Target, ribosome-binding factor A: MSSHRVERVASVVRMVVSDAIANRLSDPRISHMSSVTRVEVSGDLRYATVLVSVMGSDTEGRRTLAGLQHARGYVQSLLAKRLTLRQCPLLRFQLDESIKRGSETVRLIEQTMAHDRPEATPAGEATAGEPAREPERNSGAGA

Starting minibinder: MTEKEKEKEEFNKRIKEAEKFLEEKKEKFEKKGFAKDRIYLKKFLKLIHYNFFEFGEYDAALKNLEGVEEYLEKLEKVLQ

All structures and binding outcomes here come from computation, and none has been measured.

## Design 1

Asp37Glu and Lys43Leu, both in binder helix 2, improve predicted binding. The binder shifts, and position 37 trades its hydrogen bond with target Thr105 for packing against Met55. Leu43 keeps the lysine's contact with target Ile99 and adds Gly102 and Ser103, a patch that may suit an uncharged side chain. Binder Lys36 also gains a salt bridge to target Glu104. Neither swap can be credited alone, and both enter the template, the best design so far.

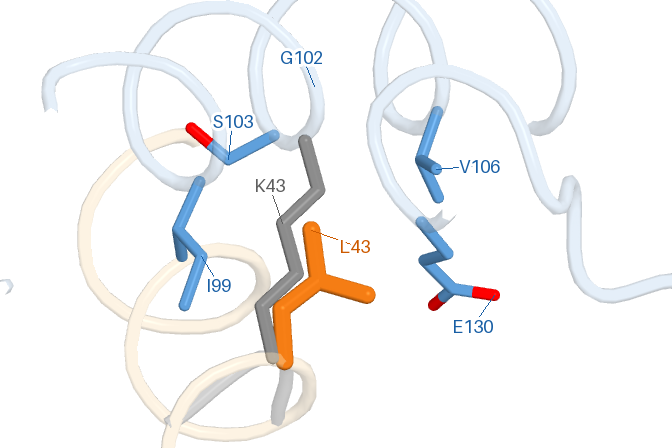
Lys43Leu, with the old binder overlaid on the new pose, shows the old side chain in gray, the new in orange and target residues including Ile99, Gly102 and Ser103 in blue. Here and below, any dashes link polar atoms that lie close in one sampled model; the text goes by what most predictions agree on, which may be fewer bonds.

## Design 2

With Lys26Phe in helix 1 and Glu37Val in helix 2, predicted binding is reduced. Lys26 only grazes target Glu110, and Phe26 finds no lasting partner. The shorter Val37 nearly loses target Met55, while binder Tyr40 loses its hydrogen bond to the backbone of target Val54. A looser fit around Met55 may be the cost.

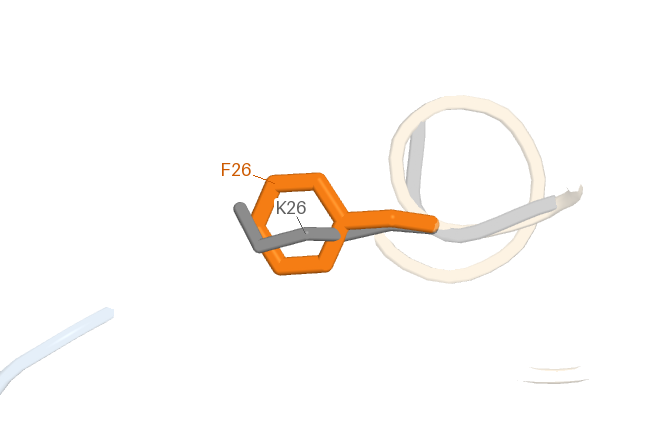
Lys26Phe, with the old binder overlaid on the new pose and no target residue near enough to draw.

## Design 3

Pairing Tyr40Ile in helix 2 with Asp59Ala in helix 3 reduces predicted binding. Ile40 touches target Met55 and Ser103 but gives up the tyrosine's Val54 hydrogen bond and its packing against Ile99 and Lys100. Ala59 cannot make the aspartate's hydrogen bond to target Asn23. Either swap could be responsible.

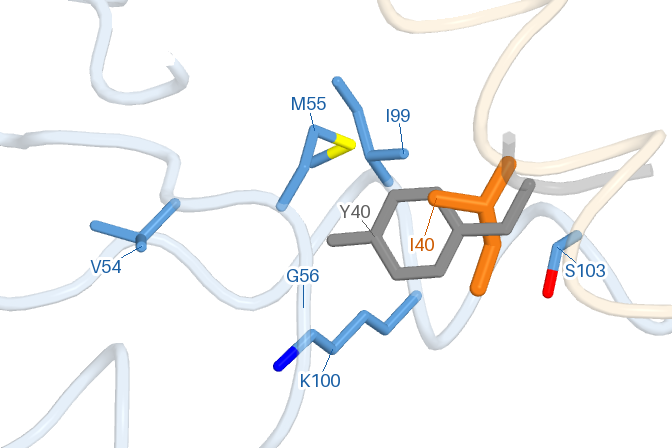
Tyr40Ile beside target Val54, Met55, Ile99, Lys100 and Ser103.

## Design 4

Tyr40Glu and Glu57Leu leave predicted binding essentially unchanged. Glu40 loses the bond to target Val54 but retains the tyrosine's packing partners and adds Ser103. In the loop between helices 2 and 3, Leu57 still lies against target Arg14 and Ser18 and adds Met15, but lacks the glutamate's salt bridge and hydrogen bond. The swaps may be neutral or may cancel, and neither is kept.

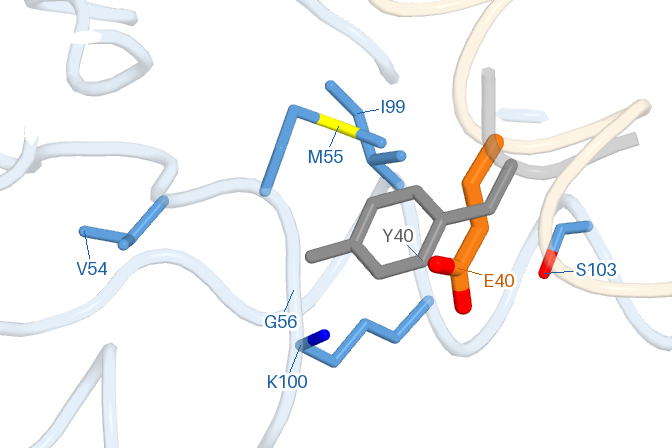
Tyr40Glu among target Val54, Met55, Ile99, Lys100 and Ser103.

## Design 5

Asn51Asp in helix 2 and Ala60Thr in helix 3 sharply reduce predicted binding. In the template, Asn51 hydrogen-bonds to target Arg14, Ser35 and the Val36 backbone, while Ala60 skims target Ser18 and Ala22. Aspartate lacks the amide's hydrogen-bond donor, and threonine adds bulk. Either could disturb the fit, but this binder cannot be placed reliably, so its contacts are unknown.

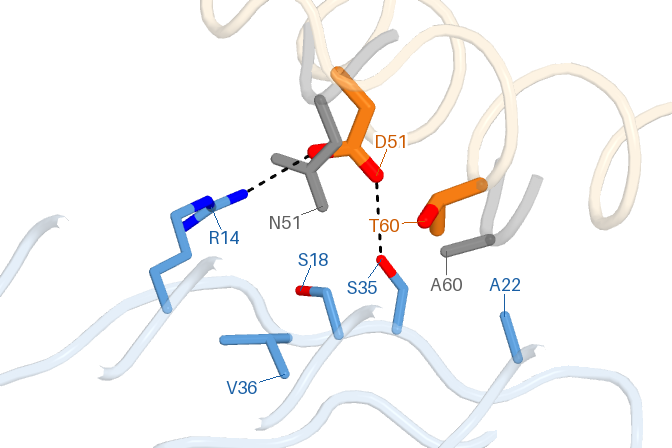
Asn51Asp and Ala60Thr with target Arg14, Ser18, Ala22, Ser35 and Val36.

## Design 6

After Lys42Leu in helix 2, predicted binding is about the same. Neither side chain holds a contact with the target, which probably explains the tolerance. The template keeps Lys42.

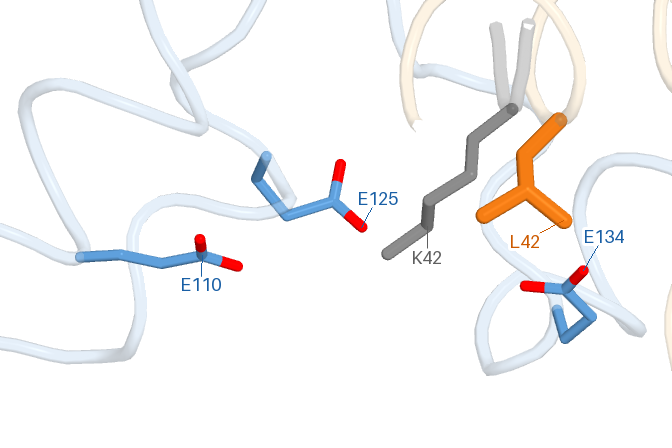
Lys42Leu with target Glu110, Glu125 and Glu134.

## Design 7

Asn51Ala alone greatly reduces predicted binding. A methyl group cannot replace the amide's hydrogen bonds to target Arg14, Ser35 and Val36, and the binder adopts a different pose, with Ala51 against target Ile99. This suggests that Asn51 anchors the binder, and that its loss could account for design 5 too.

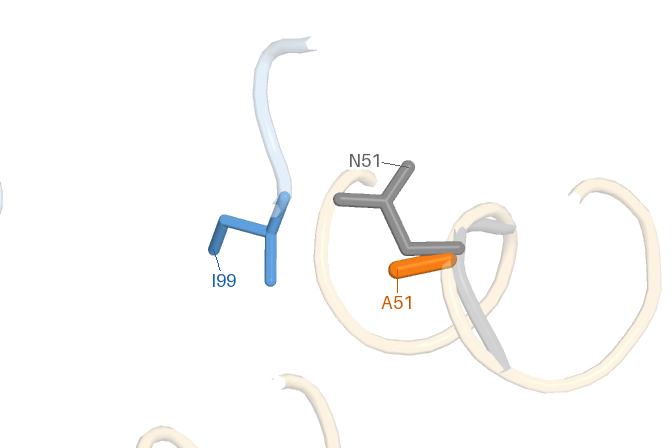
Asn51Ala near target Ile99, with the old binder overlaid on the new pose.

## Design 8

Phe55Leu in helix 2 comes with Gly67Ala in helix 3, and predicted binding is reduced. Leu55 still rests against target Arg14, and position 67 goes from brushing target Met33 to contacting His32. The cost may be indirect, since hydrogen bonds disappear between binder Asn51 and target Val36 and between binder Asn64 and target Ser35.

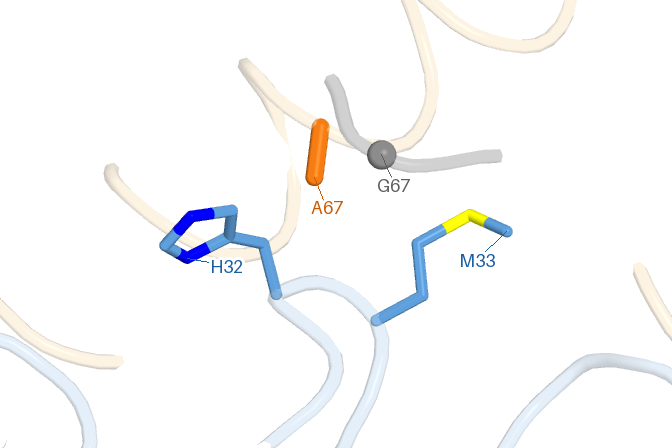
Gly67Ala next to target His32 and Met33.

## Design 9

The loop swap Glu57Val reduces predicted binding. Glutamate forms a salt bridge with target Arg14 and a hydrogen bond with Ser18, whereas the short, nonpolar valine hardly reaches either. It appears to lose the polar bonds without supplying much packing in return.

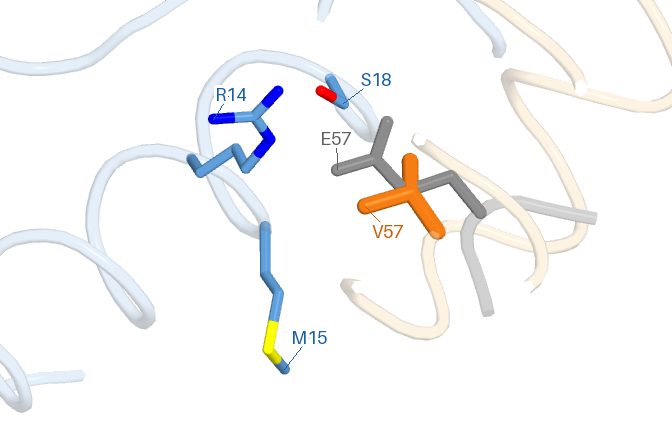
Glu57Val beside target Arg14, Met15 and Ser18.

## Design 10

When helix 2 carries Leu43Phe and Phe55Gln, predicted binding is reduced. Phe43 adds target Val106 to the leucine's contacts, and Gln55 adds a hydrogen bond to target Arg14, so the local contacts do not explain the drop. Binder Lys36 now approaches target Arg107, and repulsion between them may contribute.

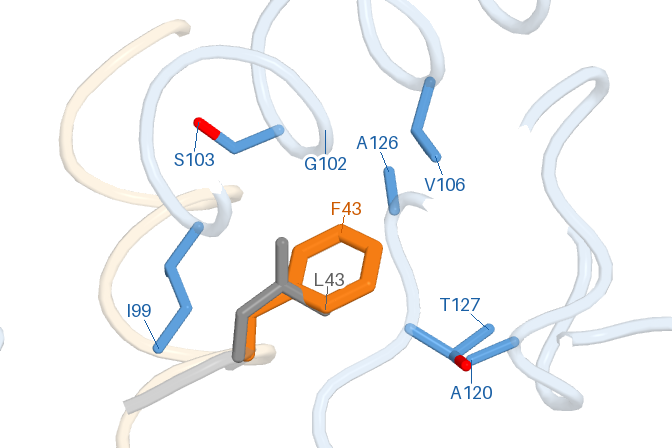
Leu43Phe with target residues including Ile99, Gly102, Ser103 and Val106.

## Design 11

On its own, Tyr40Glu improves predicted binding. The pose shifts, and Glu40 hydrogen-bonds to target Ser103 instead of Val54, leaving Lys100 but staying against Met55 and Ile99. Binder Phe44 also reaches target Ile99. Glutamate may suit this site because it offers both a carbon stem for packing and a polar tip, which isoleucine lacks. The result suggests that Glu57Leu offset this benefit in design 4. Glu40 joins the template.

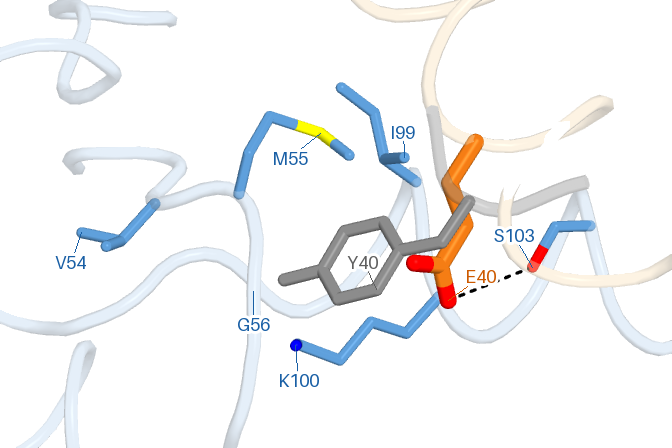
Tyr40Glu with target Val54, Met55, Ile99, Lys100 and Ser103.

## Design 12

Phe55Tyr makes no appreciable difference to predicted binding. Although the binder moves, either ring lies against target Arg14, and the added hydroxyl gains no hydrogen bond to the target. Phe55 stays.

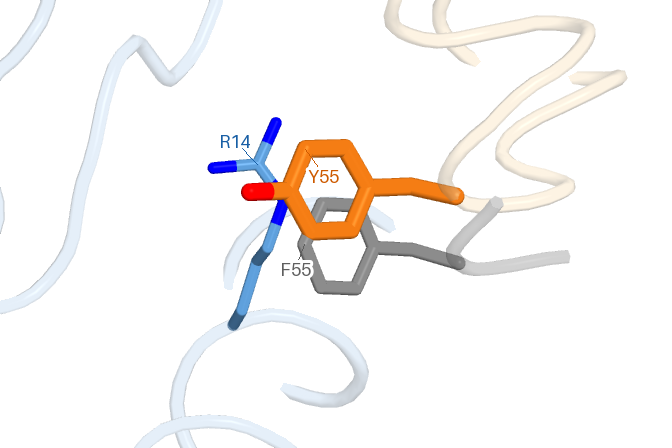
Phe55Tyr beside target Arg14.

## Design 13

Together, Leu47Thr and Phe55Ile in helix 2 reduce predicted binding. Position 47 loses its packing against target Thr37 and only grazes Ile99, while Ile55 scarcely meets target Arg14. These shorter, β-branched side chains may lack the necessary reach. The pose shifts, and binder Asn51 and Asn64 lose the same hydrogen bonds as in design 8.

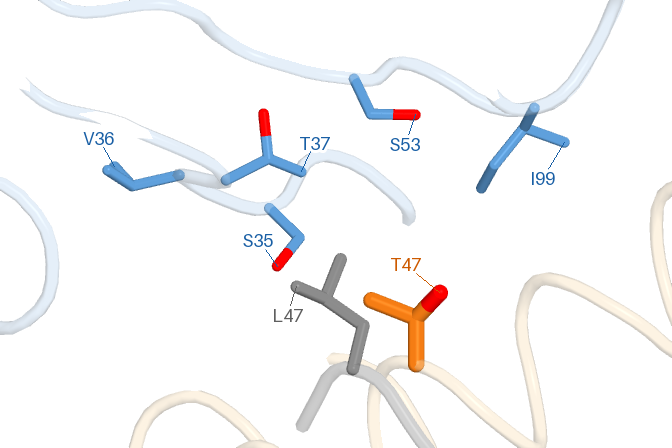
Leu47Thr with target Ser35, Val36, Thr37, Ser53 and Ile99.

## Design 14

With Glu76Asp in helix 3, predicted binding is effectively unchanged. The pose shifts, but neither acidic side chain engages the target steadily, and the swap is not kept.

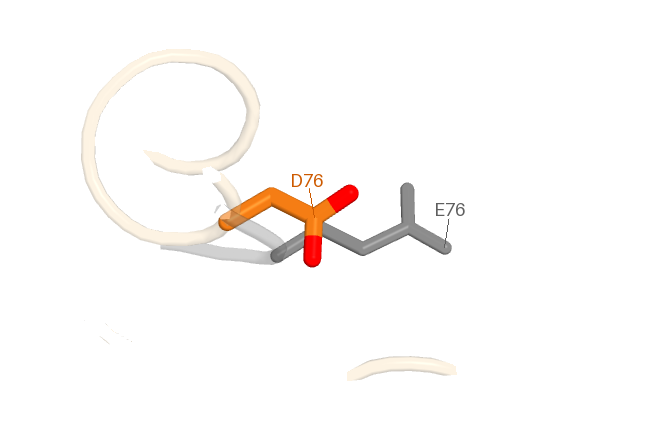
Glu76Asp, with no target residue close enough to show.

## Design 15

Thr2Ser, in the binder's N-terminal loop, leaves predicted binding about level. The binder moves somewhat, but position 2 has no lasting target contact before or after. The template retains threonine.

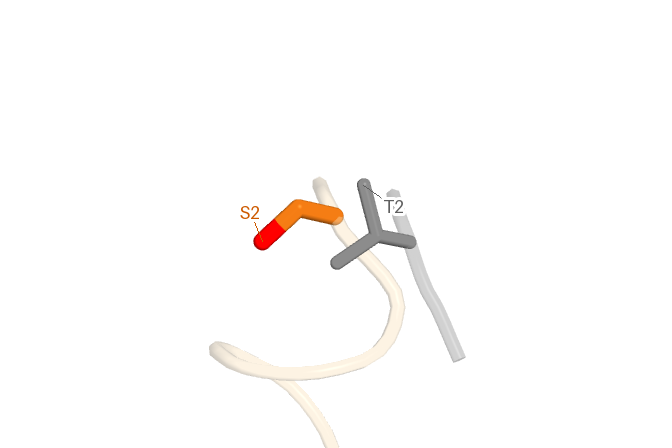
Thr2Ser, with no target residue within drawing range.

## Design 16

Glu30His in helix 1 plus the loop swap Glu57Trp strongly reduces predicted binding. His30 removes a negative charge near target Glu110, which should help in principle. Trp57, however, packs against target Arg14 and Val36 without the salt bridge or the Ser18 hydrogen bond. The pose shifts, and binder Asn51 loses its bond to target Arg14. Disruption around that arginine is the likelier cause, though the swaps are not tested separately.

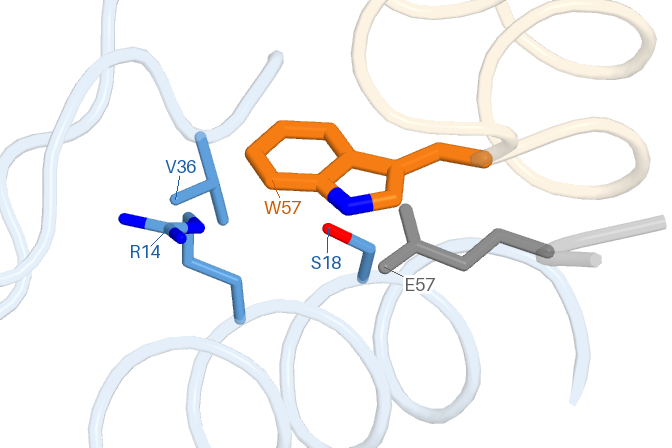
Glu57Trp with target Arg14, Ser18 and Val36.

## Final design

The best overall is design 11, which carries Asp37Glu, Tyr40Glu and Lys43Leu. Its predicted binding is improved over the start, and its interface is modelled with confidence.

Final sequence: MTEKEKEKEEFNKRIKEAEKFLEEKKEKFEKKGFAKERIELKLFLKLIHYNFFEFGEYDAALKNLEGVEEYLEKLEKVLQ

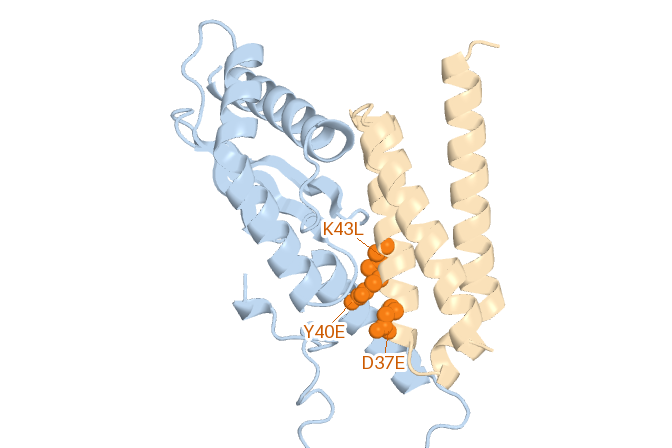
The whole final complex, with the target pale blue, the binder pale orange and side chains that differ from the start as orange spheres.

The predictions favor a polar core around target Arg14 and the strand at Ser34 to Val36. On the binder, that means asparagine at 51, glutamate at 57 and preserved hydrogen bonds from Asn64, which is never itself swapped. Phenylalanine or tyrosine at binder position 55 supplies packing against the arginine.

Near target Met55, Ile99 and Ser103, the predictions favor binder Glu40, which both packs and hydrogen-bonds, along with the Glu37 and Leu43 pair. Binder Phe44, Leu47, Val68 and Tyr71 provide further nonpolar contact, though none is tested alone.

The clearest swaps to avoid are those that strip the polar bonds from binder positions 51 and 57. Nonaromatic residues at 55 also accompany reduced predicted binding, always alongside another swap. The swaps at 2, 42 and 76, which have no steady target contact, bring no predicted gain.